Antibody substitutions against a bacterial Rrf2 family regulator

The target is a bacterial Rrf2 family transcriptional regulator: MKISRASDYAIRGLVYMAKKPAGSICFVKDIAKNTDSPASFMSKIFQSLAKSGLVHSFIGTKGGFTFNIPPENITIKMIVEIIDGPVVLNRCVVNKSSCRNVGNCDVHFMWADIQKMLTKALSSYSIADFASNTHKNKLSEYDLNFS

The starting antibody Fv, with heavy (HC) and light (LC) chains each numbered sequentially: VH: DVQLQESGPSLVKPSQTLSLTCSVTGDSITSGIWSWIRKFPGNRLEYMGYVILFGTTYYNPSLKSRISITRDTSKNQYYLDLNSVTTEDTATYYCANYPFDYWGQGTLVTVSA VL: DIVLTQSPATLSVTPGNSVSLSCRASQSVSMQLHWYQQKSHESPRLLIKYASELESGIPSRFSGSGSGTDFTLSINSVETEDFGMYFCQQTFSANSTFGGGTKLEIK

The two are predicted to dock like this:
Amino acid sequence: MKISRASDYAIRGLVYMAKKPAGSICFVKDIAKNTDSPASFMSKIFQSLAKSGLVHSFIGTKGGFTFNIPPENITIKMIVEIIDGPVVLNRCVVNKSSCRNVGNCDVHFMWADIQKMLTKALSSYSIADFASNTHKNKLSEYDLNFS
Amino acid sequence: DVQLQESGPSLVKPSQTLSLTCSVTGDSITSGIWSWIRKFPGNRLEYMGYVILFGTTYYNPSLKSRISITRDTSKNQYYLDLNSVTTEDTATYYCANYPFDYWGQGTLVTVSA
Amino acid sequence: DIVLTQSPATLSVTPGNSVSLSCRASQSVSMQLHWYQQKSHESPRLLIKYASELESGIPSRFSGSGSGTDFTLSINSVETEDFGMYFCQQTFSANSTFGGGTKLEIK
């Protein structure tokens, strides 16, 4: 499984929007600037998010994007799946009958467990969680230990 | 040109599972957000939940222990299962896209012994 | 949950007159407030989205205004086909909610 650059920027862009006053309309240029992303790349990402229904695109004098789904309801799993497709570690996890190799059958239970843990973890975080100071305080302590 | 149609039983006994189907034509359910809403006697509307890409769901917290929304993309259908129903679950059930453009005709489901 | 209070509960009007329907939210929902009409034996029909955006195919005699907590649906020169129930819905919070409705009836 690989989380793309597009998913990473989508998450950053939505977190930027969630930090604005609730109901704010945000322009792609501002989102791209504040997330160190190329504007054309961010525009393509937000077109996908709008097609999926996560954001609403205003046209005319109110141009820009706002949340269509409240940020509390937008999980990291949703974003990754919209951008990168289903979160799957390998084929044995999704189809037990494809584990015909004796070695693969022997470890299938382990991969199913890891897949379950990964899915639960990605579903446990919402965009709103990253707009709050609670997570920012914890991350600040962690970042200091890395430097 | 998008059309939604509810189908399923009109009568369900208490403690059973209420199961409904929404058939969608004119658009693919693999894009967008697809929801269930119900209207109780007395004109009160309640948003029940939705399903989005790859089967990710949101459920109204008041229902989350009893509700399941699933889909079959090969049939372009999505489903409502509501477990352990009581007479208080008697309502007209609607399928609709989220946030609002298209609604089904609605189906009255009565929960009665 | 965000409570939407619609008033009046019933509004009697003579066709040709104009009316305003109120929806008040218990806390700010910004512009994420939508209006529906439901006639007898029909499904709800979207009229106004995002407080003031008229839905395609809806007559221009319908308009919406407001933001935050106070919203108004206006119908200029009410026609006989406009009688029925009107509901507001907020999609601002995680748990979307509807108002209790206003019945528009002939005087």

Every structure and binding effect here is a computer prediction, not a measurement.

What does LC Q32H do to the starting design? It is predicted to improve binding. In CDR-L1, glutamine hydrogen-bonds to the backbone of target F67. Histidine keeps that bond and also rests against target G23 and T66, while LC M31 gains contact with target I25. The ring probably offers more packing surface without giving up polarity. This variant becomes the current lead.

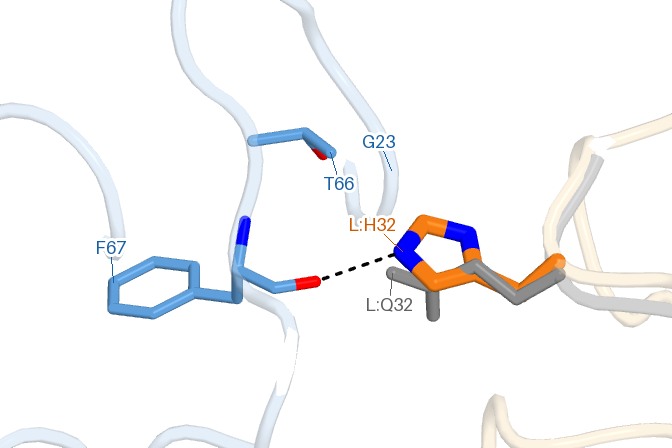
LC Q32H beside target G23, T66 and F67, with the old side chain in gray, the new one in orange and target residues in blue. Dashes in these pictures mark polar contacts in a single prediction; a bond that most other predictions lack is treated as absent in the text.

How does nearby LC S30L fare? The predicted effect is strongly negative, and it is dropped. Serine only grazes the target loop at A22 and G23, and with leucine the complex cannot be modelled confidently. There may be too little room here for a branched, hydrophobic side chain.

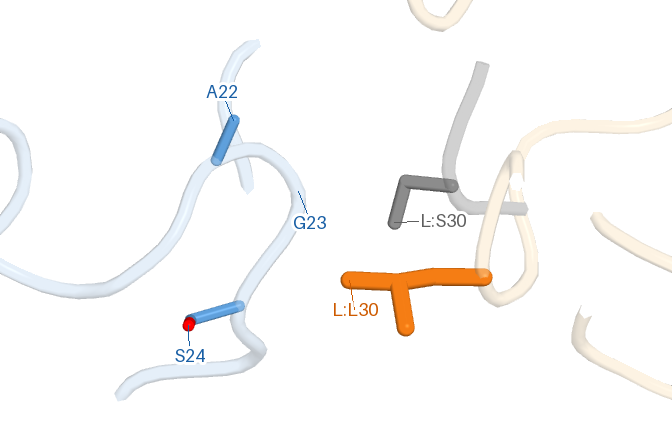
LC S30L with target A22, G23 and S24.

What happens with HC S31T/LC Y50E? The pair is predicted to impair binding severely and is discarded, with no reliable arrangement emerging. HC S31 merely brushes target K51, whereas LC Y50, in CDR-L2, lies against target H56, F58 and T66 and hydrogen-bonds to N68. Trading that ring for a charge is the likelier cause, though the substitutions are not separated.

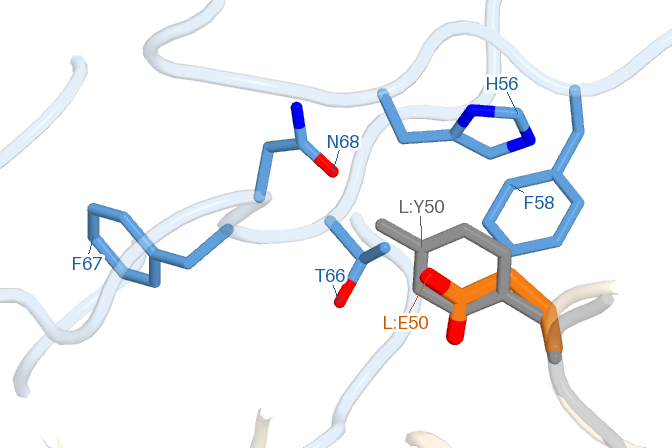
LC Y50E with target H56, F58, T66, F67 and N68.

And HC I52L/LC M31F? Predicted binding is essentially unchanged, so the current lead stays. HC L52 settles against target M78, which isoleucine hardly reached, and LC F31 extends its contacts from target I25 to G23, F58 and T66. LC F92 also reaches target G23. However, LC H32 loses its bond to the target F67 backbone and LC Y50 loses contact with T66, so gains and losses may cancel.

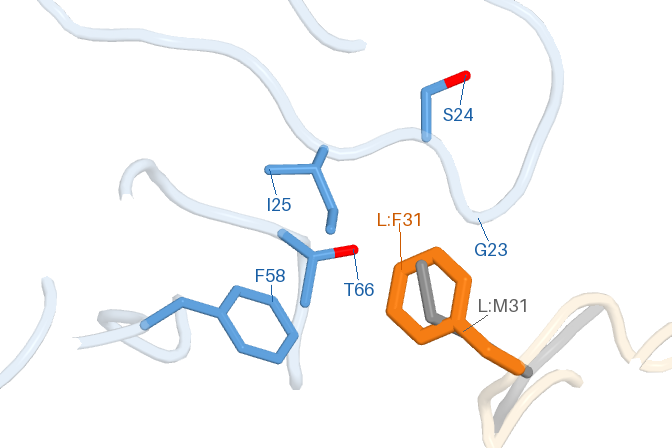
LC M31F with target G23, I25, F58 and T66.

What comes of LC T91F, in CDR-L3? The predicted effect is negative, and threonine stays. It makes only glancing contact with target N68 and P70, and the variant's position on the target is uncertain. A phenyl ring may crowd this loop or disturb the antibody's own packing.

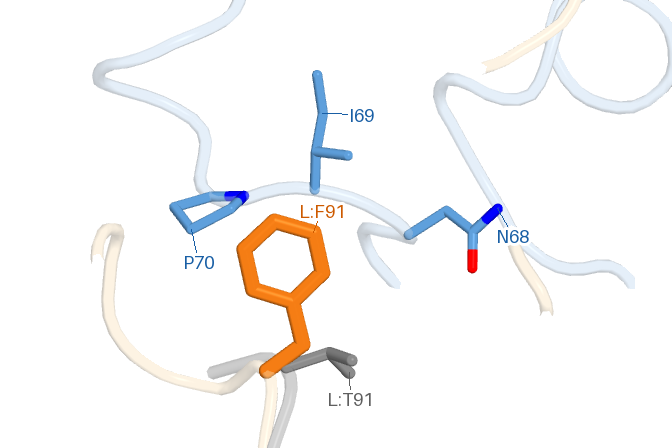
LC T91F with target N68, I69 and P70.

How about LC Y50K/LC A94D? This step is predicted to impair binding greatly, yields no trustworthy complex and is set aside. Lysine cannot reproduce tyrosine's flat face against target H56, F58 and T66. Aspartate replaces an alanine at the fringe of target P70, E72 and N73, where E72 might repel it. Either could be responsible.

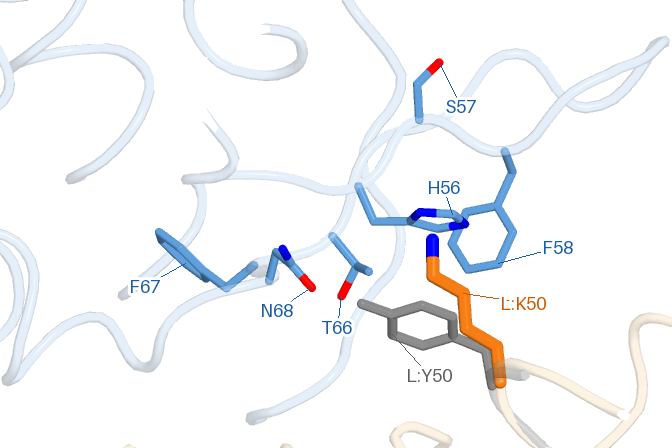
LC Y50K, with the variant laid onto the earlier design's pose, near target H56, F58, T66 and N68.

What does LC Y50Q do by itself? Its predicted effect is strongly negative, and the current lead is unchanged. Glutamine is neutral and could in principle hydrogen-bond to target N68, yet no dependable binding mode appears. This suggests that polarity cannot replace the ring's packing on target H56, F58 and T66.

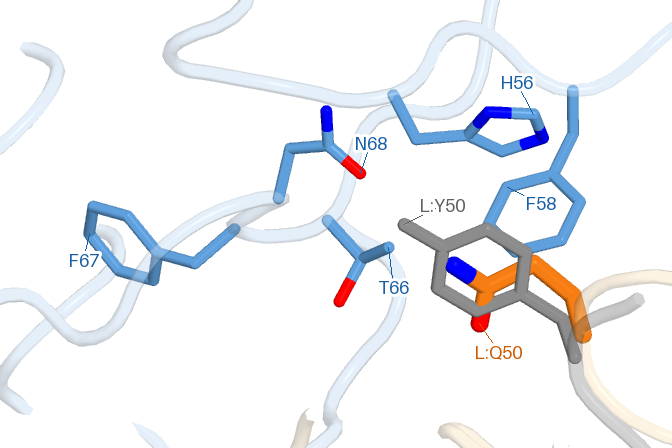
LC Y50Q with target H56, F58, T66 and N68.

Where does LC Y50T/LC F92M lead? To a large predicted impairment of binding, so neither substitution is kept. Threonine retains a hydroxyl but is probably too short to cover tyrosine's patch, while methionine replaces the ring that touches target A22. With the resulting complex uncertain, their shares of the loss are unknown.

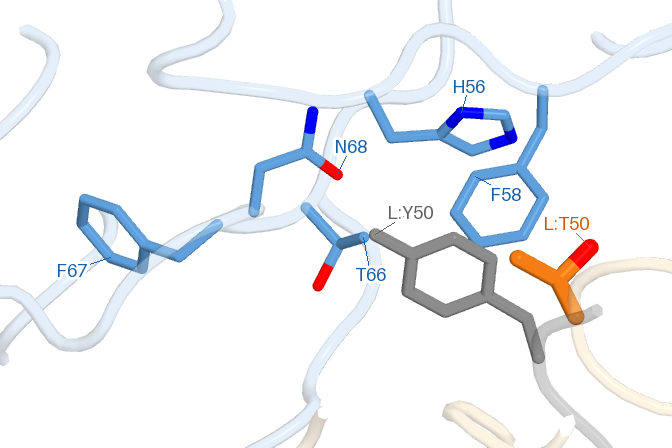
LC Y50T with target H56, F58, T66 and N68.

What follows from HC Y50E/LC Y50F? The predicted effect is heavily negative, the variant cannot be placed with confidence, and it is dropped. HC Y50, in CDR-H2, packs against target I69, a hydrophobic partner poorly suited to glutamate. LC F50 keeps the ring but lacks the hydroxyl for bonding to target N68. This step alone cannot say which matters more.

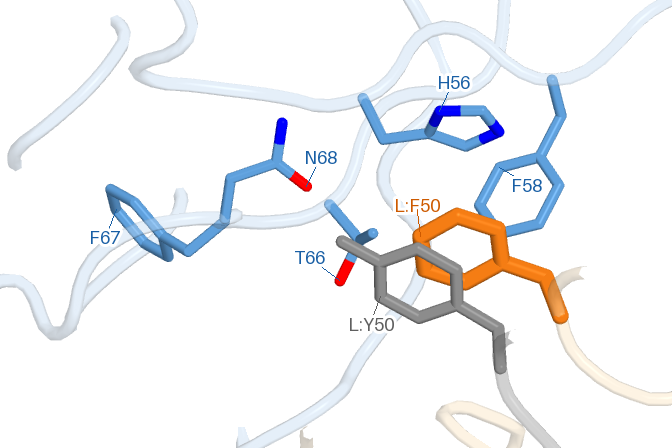
LC Y50F with target H56, F58, T66 and N68.

What is the result of HC I52K/LC Y50L? Binding is predicted to be badly impaired, with no convincing complex, and the pair is rejected. Lysine brings a charge where HC I52 skirts the largely hydrophobic group of target S52, L54 and M78. Leucine is hydrophobic but lacks the flat ring that LC Y50 lays on target H56 and F58. Both may contribute.

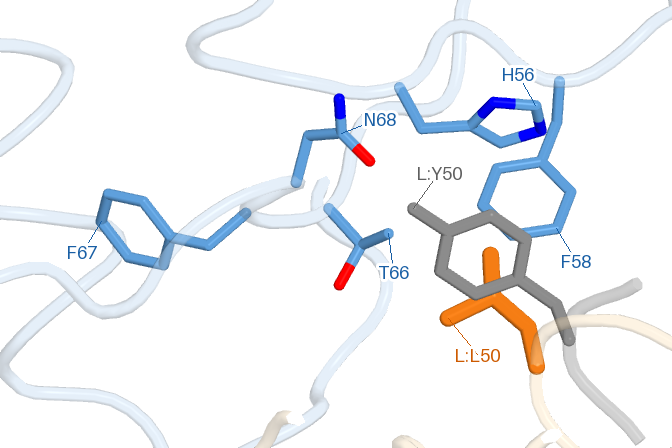
LC Y50L with target H56, F58, T66 and N68.

How does HC T56D/LC M31I compare? The predicted effect is positive, and this becomes the current lead. In CDR-H2, aspartate preserves threonine's contact with target M78 and adds a salt bridge to K77 on the same helix, though it sits near the like-charged E81. LC I31 keeps target I25 and also reaches F58. HC L53 gains contact with target M78 and LC S30 with G23, while LC H32 loses its bond to the F67 backbone. The charge pairing and added packing plausibly outweigh the costs, but neither substitution can be credited alone.

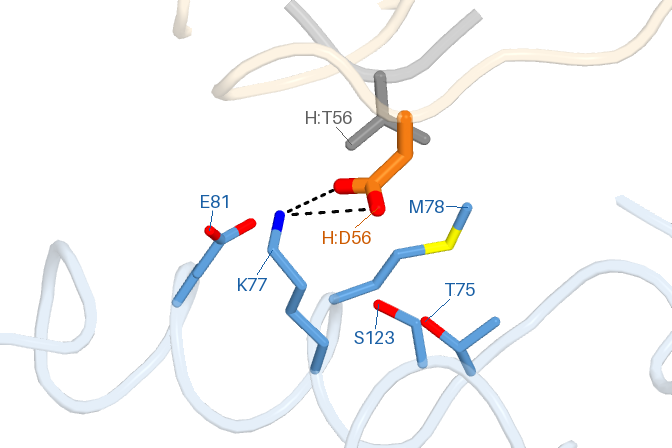
HC T56D with target K77, M78 and E81.

What about HC I33K, in CDR-H1? It is predicted to impair binding sharply, so isoleucine remains. That residue nestles against target G53 and I69, and with lysine no clear placement is found. Burying a charge against this nonpolar surface is probably costly.

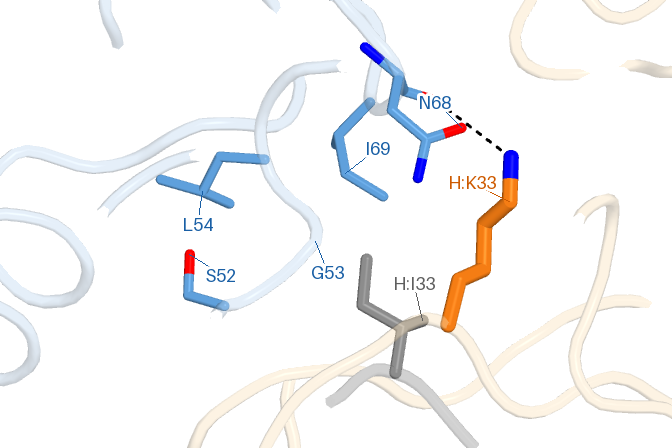
HC I33K with target G53, L54 and I69.

What does HC F54Y/LC Y50F bring? The pair is predicted to improve binding and becomes the current lead. HC Y54 packs on target E81 and P86 just as phenylalanine did. LC F50 holds on to target H56, F58 and T66 but gives up the hydrogen bond to N68. These contacts do not explain the gain or assign it to either substitution. They do suggest that the LC 50 hydroxyl is dispensable, making HC Y50E the likelier culprit in the earlier pairing with LC Y50F.

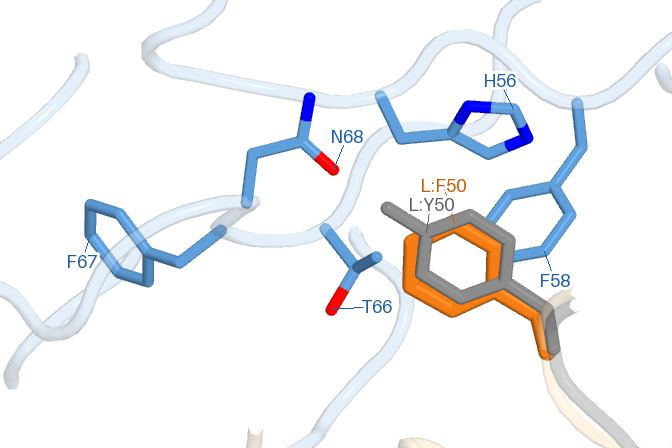
LC Y50F with target H56, F58, T66 and N68.

How does HC I52M/LC E55Q turn out? The predicted effect is neutral, and the pair is not adopted. Methionine packs against target M78, which isoleucine only skimmed, and LC H32 regains its bond to the target F67 backbone. LC 55 has no lasting contact with the target as either glutamate or glutamine.

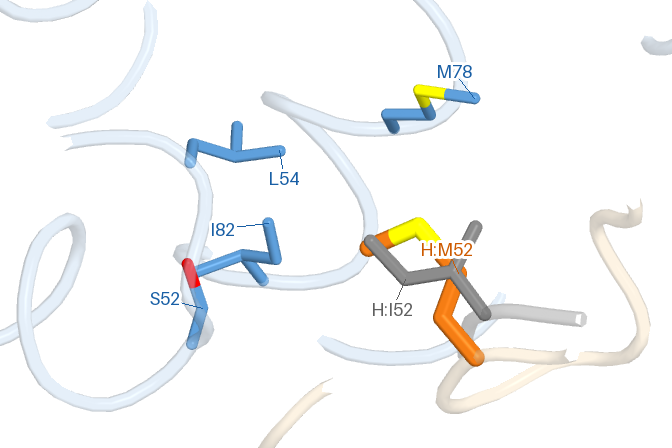
HC I52M with target S52, L54, M78 and I82.

And HC I52M alone? Predicted binding stays about level, so the current lead stands. The same contact with target M78 and the same LC H32 bond appear, implying that LC E55Q was not masking a benefit. An added contact evidently need not improve the prediction.

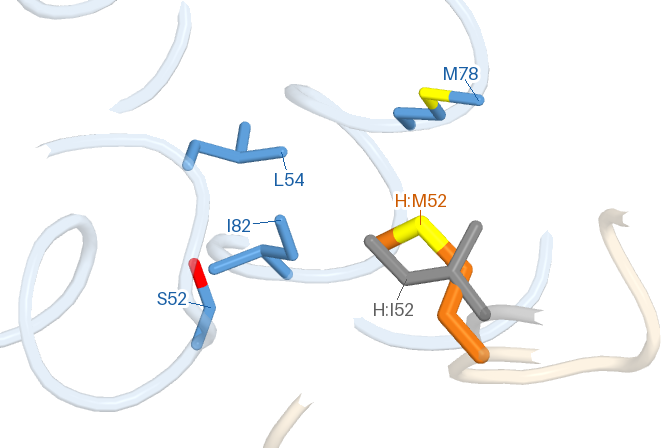
HC I52M with target S52, L54, M78 and I82.

What happens with HC Y98S, in CDR-H3? It is predicted to leave binding much as it was, and is not carried forward. Tyrosine packs on target N68 and I69 and hydrogen-bonds to the N68 backbone, whereas serine scarcely reaches N68. HC S31 gains a hydrogen bond to the backbone of target K51, which may compensate, or the ring may simply contribute little.

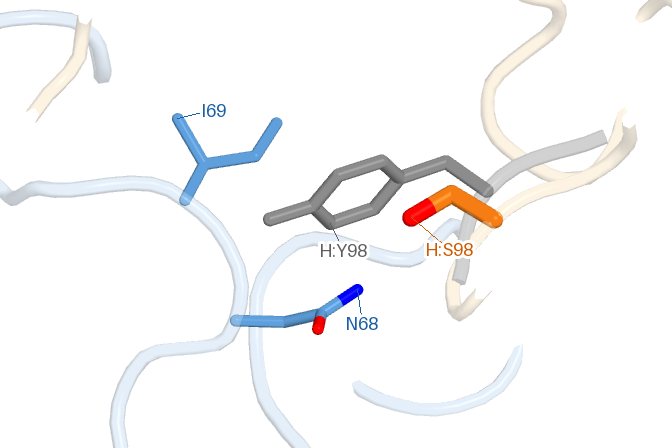
HC Y98S with target N68 and I69.

The best design overall carries HC F54Y/HC T56D/LC M31I/LC Q32H/LC Y50F. It is predicted to bind much better than the starting design, with moderate confidence in the modelled interface.

Its sequence is: VH: DVQLQESGPSLVKPSQTLSLTCSVTGDSITSGIWSWIRKFPGNRLEYMGYVILYGDTYYNPSLKSRISITRDTSKNQYYLDLNSVTTEDTATYYCANYPFDYWGQGTLVTVSA VL: DIVLTQSPATLSVTPGNSVSLSCRASQSVSIHLHWYQQKSHESPRLLIKFASELESGIPSRFSGSGSGTDFTLSINSVETEDFGMYFCQQTFSANSTFGGGTKLEIK

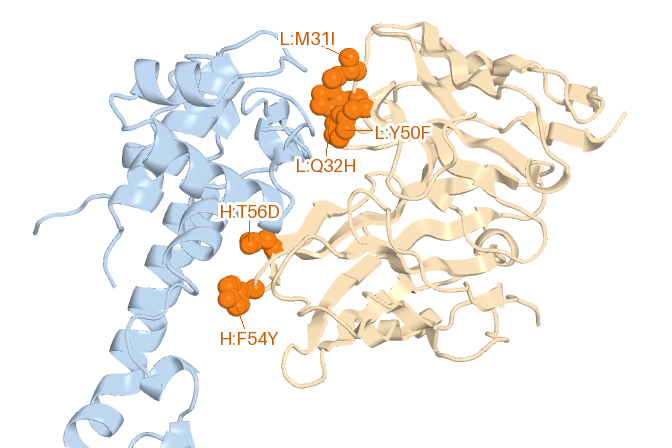
The whole final complex, with the target in pale blue, the binder in pale orange and side chains that differ from the start as orange spheres.

What, then, does this target want from a binder? The predictions favor an aromatic ring at LC 50 against target H56, F58 and T66, with phenylalanine sufficient. Beside it, they favor histidine at LC 32 against target G23 and T66, and a hydrophobic residue such as isoleucine at LC 31 against I25 and F58. Target I69 appears to need nonpolar cover from HC I33 and HC Y50. Along the target helix bearing K77, the favored arrangement has HC D56 paired with that lysine, HC L53 on M78 and I82, and HC Y54 on E81 and the following loop's P86.

The predictions argue against lysine at HC 33, bulky replacements for LC S30 or LC T91, and nonaromatic residues at LC 50. Glutamate at HC 50 and lysine at HC 52 are also suspect, though each is tested only in a pair. Leucine or methionine at HC 52 and serine at HC 98 appear tolerated, without a predicted gain.